# Fitting a nanobody to a helical face of a beta-lactamase

A protein surface that mixes hydrocarbon with polar groups poses a double problem: a binder must shield the greasy parts from water without stranding the charges and hydrogen-bonding groups beside them. The target here, a beta-lactamase from Pseudomonadota, presented such a surface, built from helices and their connecting loops. All structures were modelled, and it was calculation, not experiment, that decided whether a mutation strengthened, weakened or maintained binding.

Target sequence: MLKTLLISTFTITLSFSVWANDAFFQGAEALDKGDVKSAISLFEKAYSEGHSIAPYTIGVLYEKGEGVKQDFYQAKIWYTKAADKGHEGAKSRLPFVEAQITALEEGN

Starting nanobody: EVQLQASGGGFVQPGGSLRLSCAASGAIVDILLMGWFRQAPGKEREFVSAITADSTGEHYYADSVKGRFTISRDNSKNTVYLQMNSLRAEDTATYYCAWYVLDSYGRFRLYWGQGTQVTVSS

Predicted starting complex, target first:
Amino acid sequence: MLKTLLISTFTITLSFSVWANDAFFQGAEALDKGDVKSAISLFEKAYSEGHSIAPYTIGVLYEKGEGVKQDFYQAKIWYTKAADKGHEGAKSRLPFVEAQITALEEGN
Amino acid sequence: EVQLQASGGGFVQPGGSLRLSCAASGAIVDILLMGWFRQAPGKEREFVSAITADSTGEHYYADSVKGRFTISRDNSKNTVYLQMNSLRAEDTATYYCAWYVLDSYGRFRLYWGQGTQVTVSS
Repeated sequence: MLKTLLISTFTITLSFSVWANDAFFQGAEALDKGDVKSAISLFEKAYSEGHSIAPYTIGVLYEKGEGVKQDFYQAKIWYTKAADKGHEGAKSRLPFVEAQITALEEGN
Repeated sequence: EVQLQASGGGFVQPGGSLRLSCAASGAIVDILLMGWFRQAPGKEREFVSAITADSTGEHYYADSVKGRFTISRDNSKNTVYLQMNSLRAEDTATYYCAWYVLDSYGRFRLYWGQGTQVTVSS
């Protein structure tokens, strides 16, 4: 029983490791099917594996309000994570998102 | 609708080179990522390479192709390329392009192209 369970777990783990570089596309596929929770989890997995595109994508979702309610504070958080990984698109979006936050706080 | 057309596959000897192209058409509002996947008979589809659409052109490669394959893009033609050098038998597969975009209906969508066959054989 233990050896059989280890073999099954090993096979799943090995397959998962081979697919680690495409966790972002798995997340995008989940989002396309409307499964936002799974998509975000897969994007966070891609982020933990060093892919700056994943937090950038989450930032875009919050900035545009597609699939989630628009939230410039969340967009800033996620763009900052992508920028810390060297994503230039996220760096260029941060000033626009920060201006929106400032406008919200001043125009209340 | 966004449509993707992949091309450039063929037969090549080991050590040879091929260049794949994938052109996108349709109303695209924003592009996040463009990538290549491949699937050999009896195997699962696997990631090959991806490039971001922003000015940085940040790129990613599967370990099995790193140093041999180069992804690039031409945003003026809505086209992504995969230059495949030092081809090996294990690179034999159907190659698919995939784009993650914001379409004109306001949806974040993953679009897939039709496959183009790459065969590396003596």

Residues are numbered sequentially along each chain, not by an antibody scheme. Mutated residues always belong to the nanobody, and the partners they contact belong to the target. Each mutant was made from, and compared with, the best design so far, called the working design.

## 1. Positions 58 and 100

Changing glutamate 58 to aspartate and tyrosine 100 to phenylalanine gave a large predicted gain. In CDR3, Phe100 retained the tyrosine's contacts with the target's Phe24, Ala28 and Thr57 and added Leu31. Removing a hydroxyl plausibly suited these mostly nonpolar surroundings, although the mutations were not tested separately. In CDR2, Asp58 preserved the hydrogen bond to Ser52. This mutant became the working design.

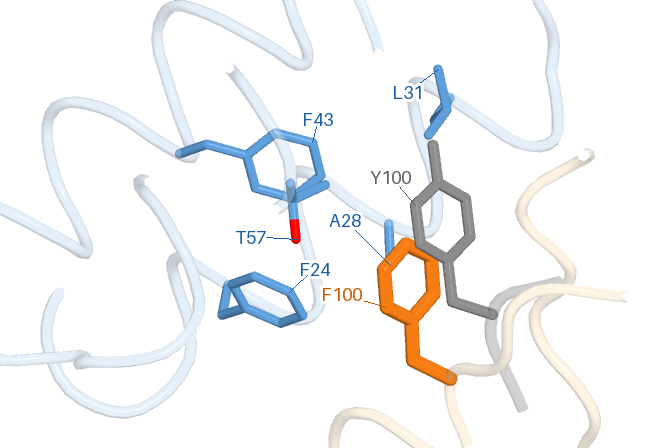
Tyrosine 100 to phenylalanine near Phe24, Ala28, Leu31 and Thr57, with the old side chain gray, the new one orange and target residues blue. Each close-up shows one of several predicted models, with close polar atoms joined by dashes; only those that persist from model to model count as bonds in the text.

## 2. Positions 30 and 110

With aspartate 30 to serine and leucine 110 to isoleucine, computed binding went down sharply. Leu110 in CDR3 had rested against the target's Phe25, Ala28 and Glu29, whereas Ile110 only grazed Asp32. Isoleucine branches closer to the backbone and may have fitted this helix poorly. Ser30 in CDR1 gained a hydrogen bond to the target's Tyr56, but the nanobody shifted and its Asp58 lost Ser52.

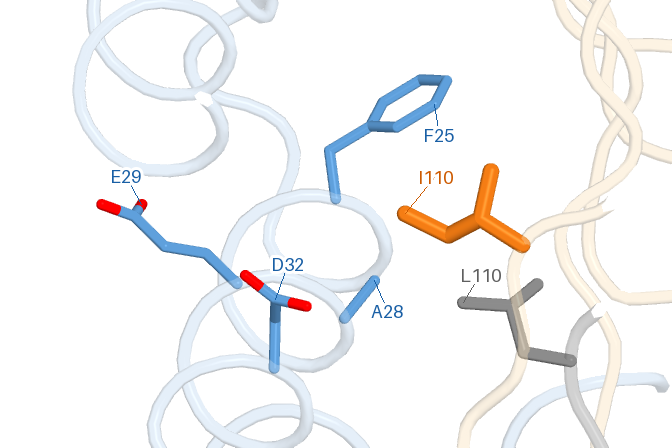
Leucine 110 to isoleucine, with the target's Phe25, Ala28, Glu29 and Asp32.

## 3. Positions 56 and 110

Threonine 56 to valine with leucine 110 to threonine produced a large predicted loss. Val56 in CDR2 stayed as marginal to the interface as threonine had been. Thr110, short and polar, gave up the leucine's packing, and the nanobody slid, separating its framework Phe37 from the target's Phe25. Position 110 was the likelier cause.

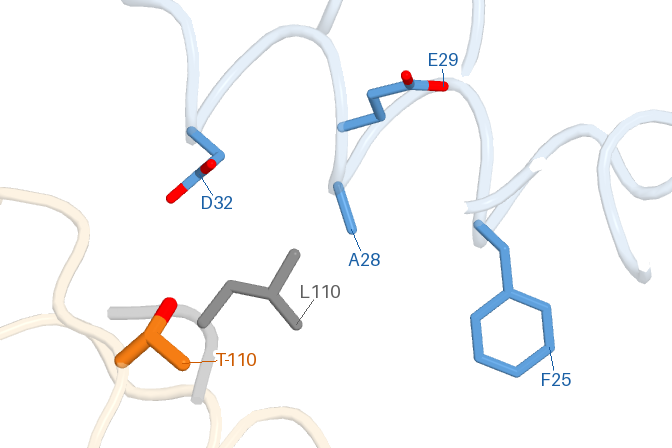
Leucine 110 to threonine beside the target's Phe25, Ala28, Glu29 and Asp32.

## 4. Positions 33 and 56

The combination of leucine 33 to tyrosine and threonine 56 to leucine was predicted to be helpful. Tyr33 in CDR1 still lay against the target's Phe24 and Phe25, but also reached Ile53 and hydrogen-bonded to Asp22 and His51. A ring tipped with a hydroxyl can serve both sides of such a boundary between nonpolar and polar surface. The longer Leu56 settled against Gly86. Both mutations were carried forward.

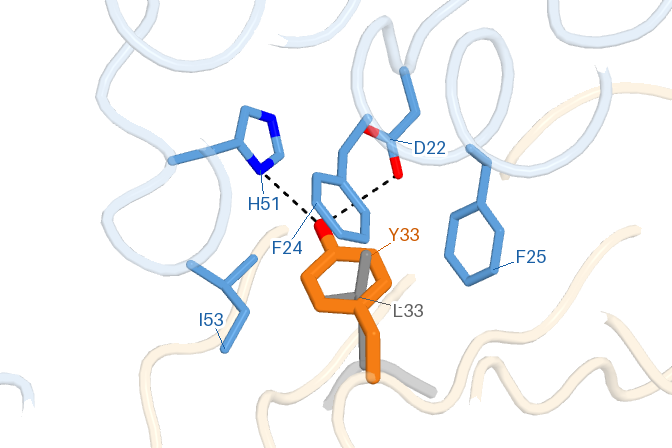
Leucine 33 to tyrosine among the target's Asp22, Phe24, Phe25, His51 and Ile53.

## 5. Positions 33 and 58

The predicted effect of tyrosine 33 to histidine and aspartate 58 to serine was negative. His33 touched the target's Phe24, Phe25 and His51 but lacked the tyrosine's hydrogen bonds, and Ser58 let go of Ser52. Both replacements were shorter and perhaps could not reach the polar partners.

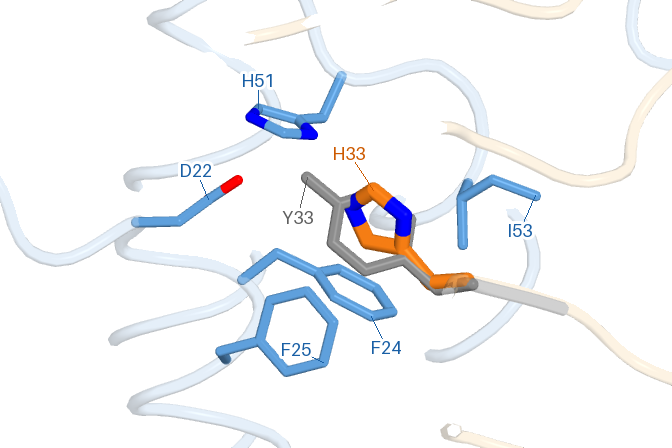
Tyrosine 33 to histidine, with the target's Asp22, Phe24, Phe25 and His51.

## 6. Positions 55 and 108

Computed binding went down for serine 55 to isoleucine with phenylalanine 108 to histidine. Phe108 in CDR3 had covered the target's Leu31, Thr57, Val60 and Leu61. His108 lost Leu61 and hydrogen-bonded to Glu66, while Ile55 in CDR2 leaned on Glu88. The new contacts apparently did not repay the cost of a polar ring on a hydrophobic patch, or of hydrocarbon beside an acid.

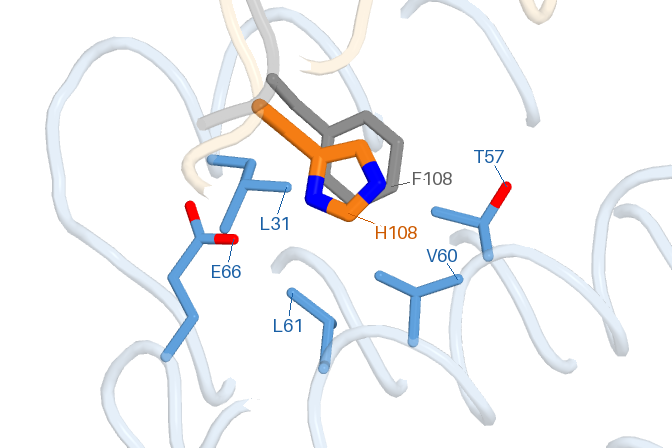
Phenylalanine 108 to histidine near the target's Leu31, Val60, Leu61 and Glu66.

## 7. Positions 56, 100 and 106

A large predicted loss followed leucine 56 to proline, phenylalanine 100 to serine and glycine 106 to arginine. Pro56 left the target's Gly86, and Ser100 surrendered all of the ring's packing. The nanobody adopted a different orientation, in which Arg106 formed a salt bridge with Glu63 and a hydrogen bond to Tyr79 but sat near the like-charged Arg93. These contacts were probably poor substitutes for buried hydrophobic surface.

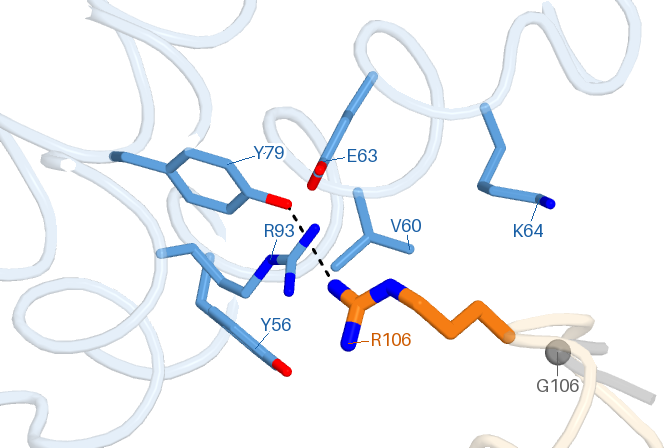
Glycine 106 to arginine, with the target's Glu63, Lys64, Tyr79 and Arg93.

## 8. Positions 33 and 107

Tyrosine 33 to glutamate with arginine 107 to lysine was predicted to be harmless, leaving computed binding about level. Glu33 still touched both target phenylalanines and hydrogen-bonded to His51, with Asn21 replacing Asp22 as a partner. Lys107 in CDR3 formed a salt bridge with Glu66, which arginine had only brushed. Position 33 thus seemed to tolerate another long, polar-tipped residue, unless the bridge masked a cost. The working design was unchanged.

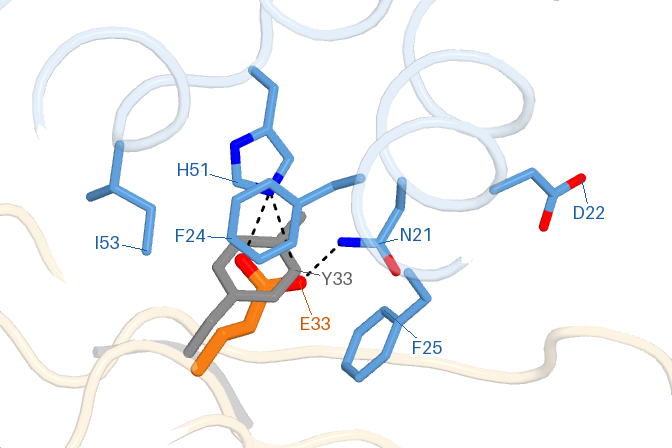
Tyrosine 33 to glutamate among the target's Asn21, Asp22, Phe24, Phe25 and His51.

## 9. Positions 108 and 110

Computed binding dropped steeply with phenylalanine 108 to tryptophan and leucine 110 to glutamine. The nanobody took up another orientation, with both new side chains hydrogen-bonded to the target's Asp32. Trp108 had left Val60 and Leu61, and Gln110 had left Phe25, suggesting that the added bulk and polarity disrupted the hydrophobic fit.

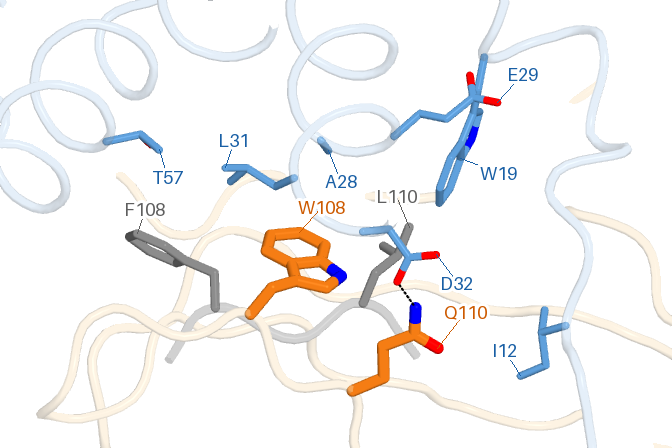
Phenylalanine 108 to tryptophan and leucine 110 to glutamine near the target's Ala28, Leu31 and Asp32.

## 10. Positions 33, 35 and 100

Together, tyrosine 33 to lysine, glycine 35 to methionine and phenylalanine 100 to aspartate were predicted to be very harmful. No reliable binding geometry emerged, so new contacts could not be assigned. Charges replacing the rings beside the target's Phe24 would be costly to strip of water, and methionine may have crowded the space where Gly35 had approached Phe25.

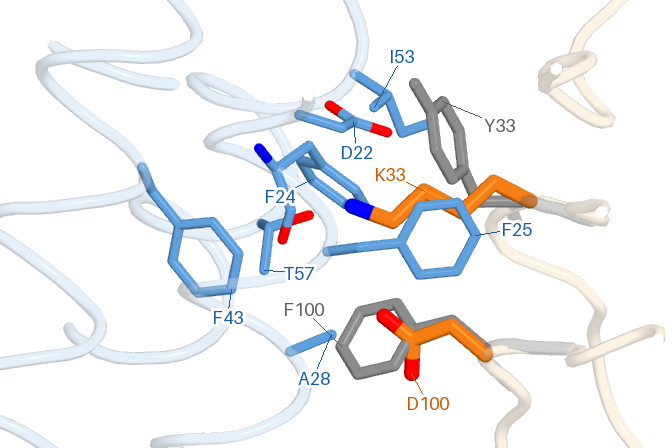
Tyrosine 33 to lysine and phenylalanine 100 to aspartate, laid onto the earlier design's pose near the target's Asp22, Phe24, Phe25 and Ala28.

## 11. Positions 54, 55 and 108

Aspartate 54 to asparagine, serine 55 to leucine and phenylalanine 108 to tryptophan brought a predicted loss. Asn54 in CDR2 lacked the aspartate's hydrogen bond to the target's His87, and Leu55 found no lasting partner. Trp108 kept the phenylalanine's contacts and added the target's Tyr56, but the nanobody shifted and its Tyr33 lost the bond to Asp22. Extra contact in one place may have cost alignment elsewhere.

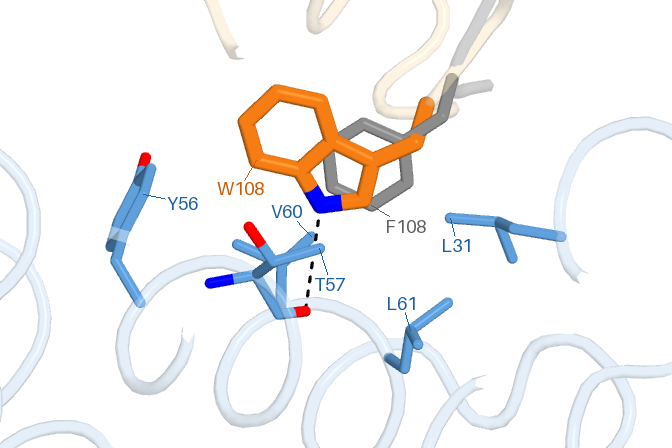
Phenylalanine 108 to tryptophan against the target's Leu31, Tyr56, Thr57, Val60 and Leu61.

## 12. Positions 55 and 105

Computed binding went up with serine 55 to glutamate and tyrosine 105 to asparagine. Serine had scarcely reached the target's Glu88, whereas Glu55 lay against it and hydrogen-bonded to its backbone. A carboxylate can accept a bond from a backbone amide even when that residue is itself acidic. Position 105 made no steady contact in either form, so its contribution was unclear. The working design took both mutations.

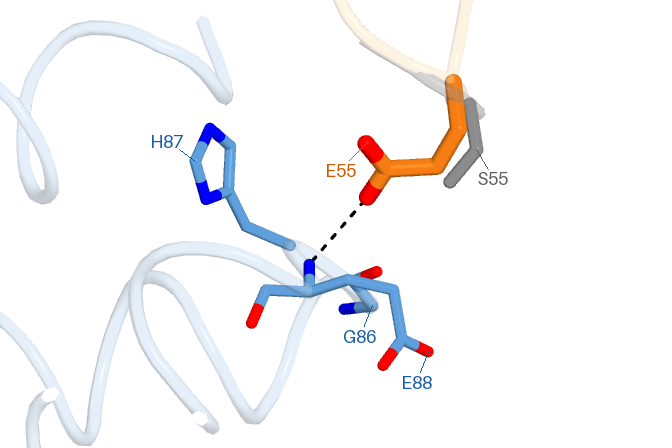
Serine 55 to glutamate beside the target's Gly86, His87 and Glu88.

## 13. Positions 33 and 55

Changing tyrosine 33 to leucine and glutamate 55 to arginine had a negative predicted effect. Leu33 kept the nonpolar contacts but could not hydrogen-bond to the target's Asp22 or His51. Arg55 did not engage Glu88 despite its opposite charge, consistent with the earlier interaction depending on the backbone. The nanobody's Asp54 also lost its bond to His87.

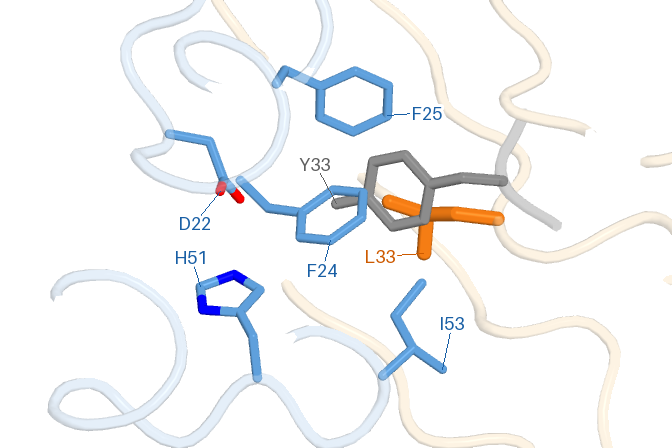
Tyrosine 33 to leucine, with the target's Asp22, Phe24, Phe25, His51 and Ile53.

## 14. Positions 32 and 108

Leucine 32 to phenylalanine with phenylalanine 108 to tyrosine sent computed binding far down. Phe32 in CDR1 met the same target residues as leucine, Ile53 and Tyr56. Tyr108 exchanged Thr57 for Glu66, and the nanobody's Phe100 also lost Thr57. The added bulk may have unsettled the packing, but these modest changes did not explain so large a loss.

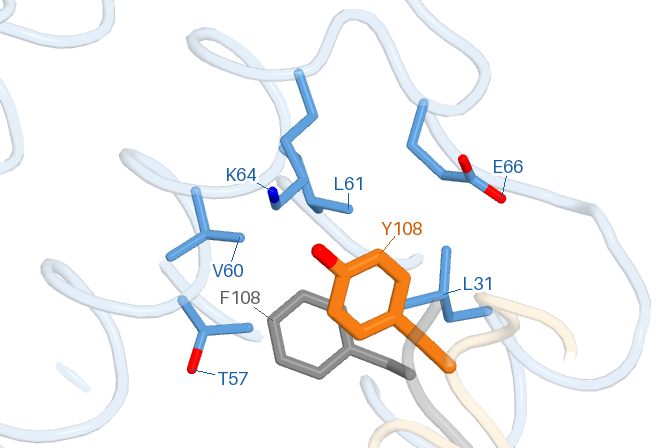
Phenylalanine 108 to tyrosine near the target's Leu31, Thr57, Val60, Leu61 and Glu66.

## 15. Positions 54, 100 and 110

The predicted effect of aspartate 54 to alanine, phenylalanine 100 to histidine and leucine 110 to glutamate was strongly negative. The complex could not be modelled with confidence. Alanine removed the group that had bonded to the target's His87, and histidine made a hydrophobic contact more polar. In the old orientation, Glu110 would also have faced the acidic Glu29 and Asp32.

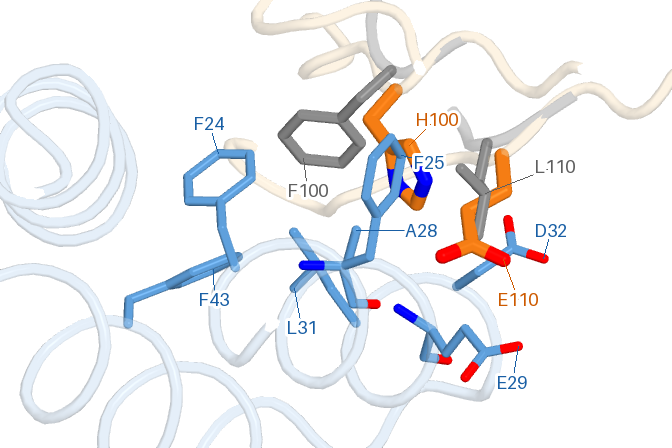
Leucine 110 to glutamate and phenylalanine 100 to histidine, laid onto the earlier design's pose near the target's Phe24, Phe25, Glu29 and Asp32.

## 16. Positions 35 and 110

Glycine 35 to aspartate and leucine 110 to glycine gave a large predicted loss, again without a dependable model of the complex. Glycine offered nothing to replace the leucine's packing, and Asp35 would have put a charge near the target's Phe25. Either could have undermined the interface around that ring.

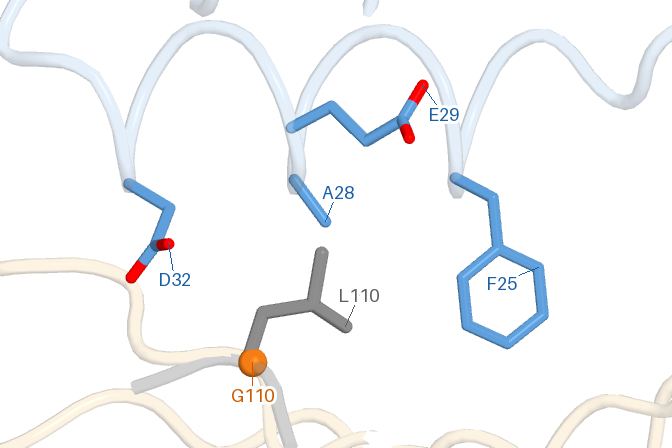
Leucine 110 to glycine, laid onto the earlier design's pose beside the target's Phe25, Ala28, Glu29 and Asp32.

## 17. Positions 57, 58 and 104

A predicted gain came from glycine 57 to aspartate, aspartate 58 to glutamate and serine 104 to glutamate. The restored Glu58 hydrogen-bonded to the backbone of the target's Ser52 as well as its side chain, perhaps through its longer reach. Positions 57 and 104 had no stable partners before or after, so the contacts could not reveal their share. All three mutations entered the working design.

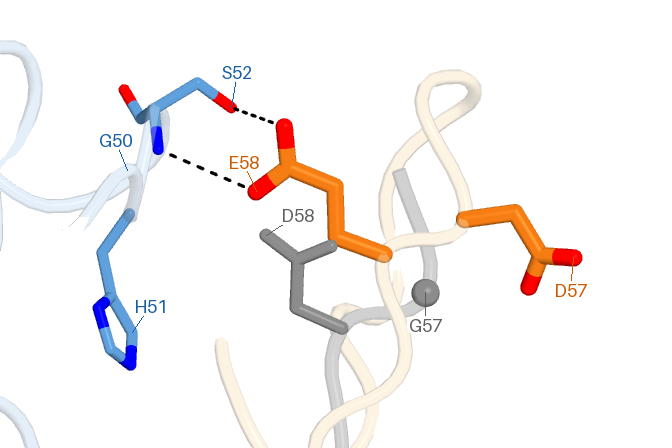
Aspartate 58 to glutamate and glycine 57 to aspartate near the target's Gly50, His51 and Ser52.

## 18. Positions 100 and 108

Phenylalanine 100 to valine with phenylalanine 108 to tryptophan was predicted to be harmful. Val100 touched the target's Phe24, Phe25 and Ala28 but fell short of Leu31 and Thr57, and Trp108 retained only Leu31. The nanobody's Arg109 gained a salt bridge with Asp32. Shrinking one hydrophobic residue and enlarging the other apparently did not reproduce their joint shape.

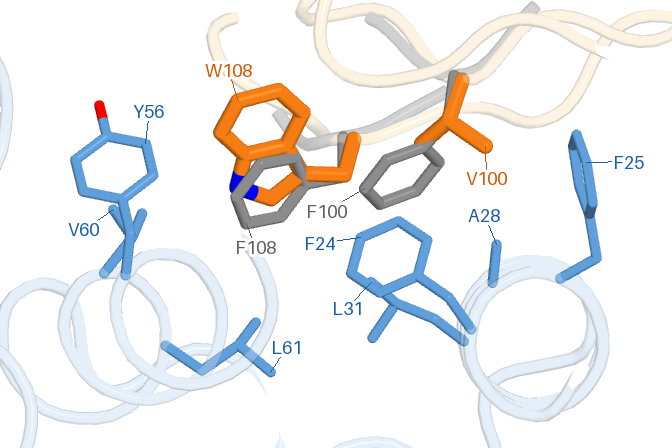
Phenylalanine 100 to valine and phenylalanine 108 to tryptophan, with the target's Phe24, Ala28, Leu31, Val60 and Leu61.

## 19. Positions 58, 107 and 108

Computed binding went down with glutamate 58 to leucine, arginine 107 to glutamine and phenylalanine 108 to leucine. Leu58 lost the hydrogen bonds to the target's Ser52, and Gln107 lost the salt bridge that arginine by then made with Glu66. Although the nanobody shifted, Leu108 kept all of the phenylalanine's partners, so the polar losses were the more evident explanation.

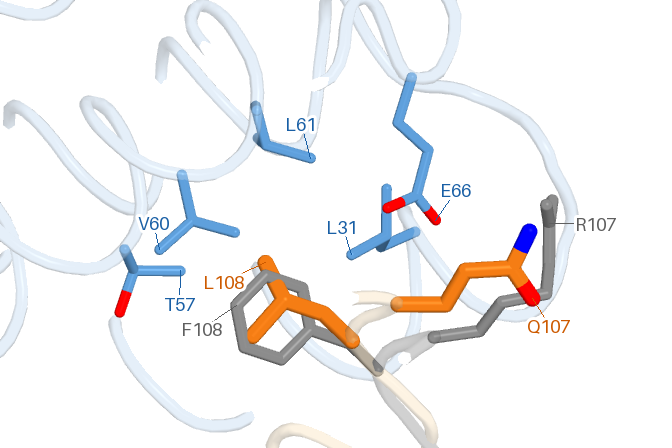
Phenylalanine 108 to leucine and arginine 107 to glutamine near the target's Leu31, Val60, Leu61 and Glu66.

## What the target asked of a binder

Mutant 17 was the best design, with a confidently modelled interface and a large predicted gain over the start. It carried Tyr33, Glu55, Leu56, Asp57, Phe100, Glu104 and Asn105, with position 58 back at glutamate.

Final nanobody: EVQLQASGGGFVQPGGSLRLSCAASGAIVDILYMGWFRQAPGKEREFVSAITADELDEHYYADSVKGRFTISRDNSKNTVYLQMNSLRAEDTATYYCAWFVLDENGRFRLYWGQGTQVTVSS

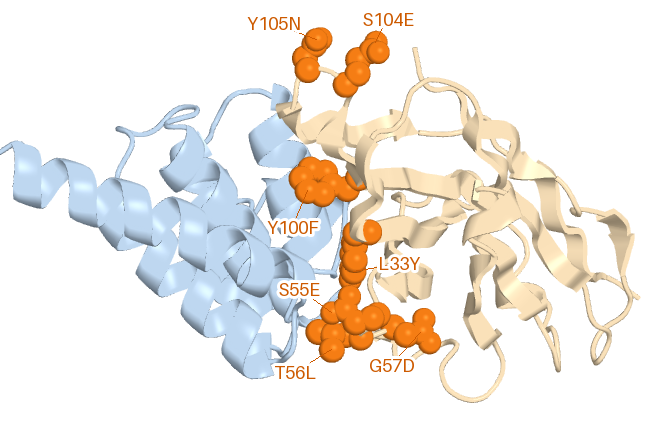
The final complex, with the target pale blue, the nanobody pale orange and side chains that differ from the start as orange spheres.

The predictions favored a closely fitted hydrophobic centre: the nanobody's Phe100 against the target's Phe24, Ala28 and Leu31, Phe108 over Val60 and Leu61, and Leu110 beside Phe25, which the framework's Phe37 and Phe47 also covered. Every mutant that replaced Leu110 or either CDR3 phenylalanine lost computed binding, although each carried other mutations too.

Around that centre, they favored polar side chains able to reach specific partners. Position 33 suited a long residue combining packing with hydrogen bonding, with tyrosine meeting the target's Asp22 and His51. Carboxylates at 54, 55 and 58 engaged His87, the Glu88 backbone and Ser52, respectively, while Leu56 covered Gly86 and a basic residue at 107 paired with Glu66.

The predictions argued against charge, polarity or altered shape in the hydrophobic centre, against replacing Gly35 with bulky or charged residues, and against removing the CDR2 carboxylates. New hydrogen bonds and salt bridges did not rescue computed binding in mutants that had given up the central packing.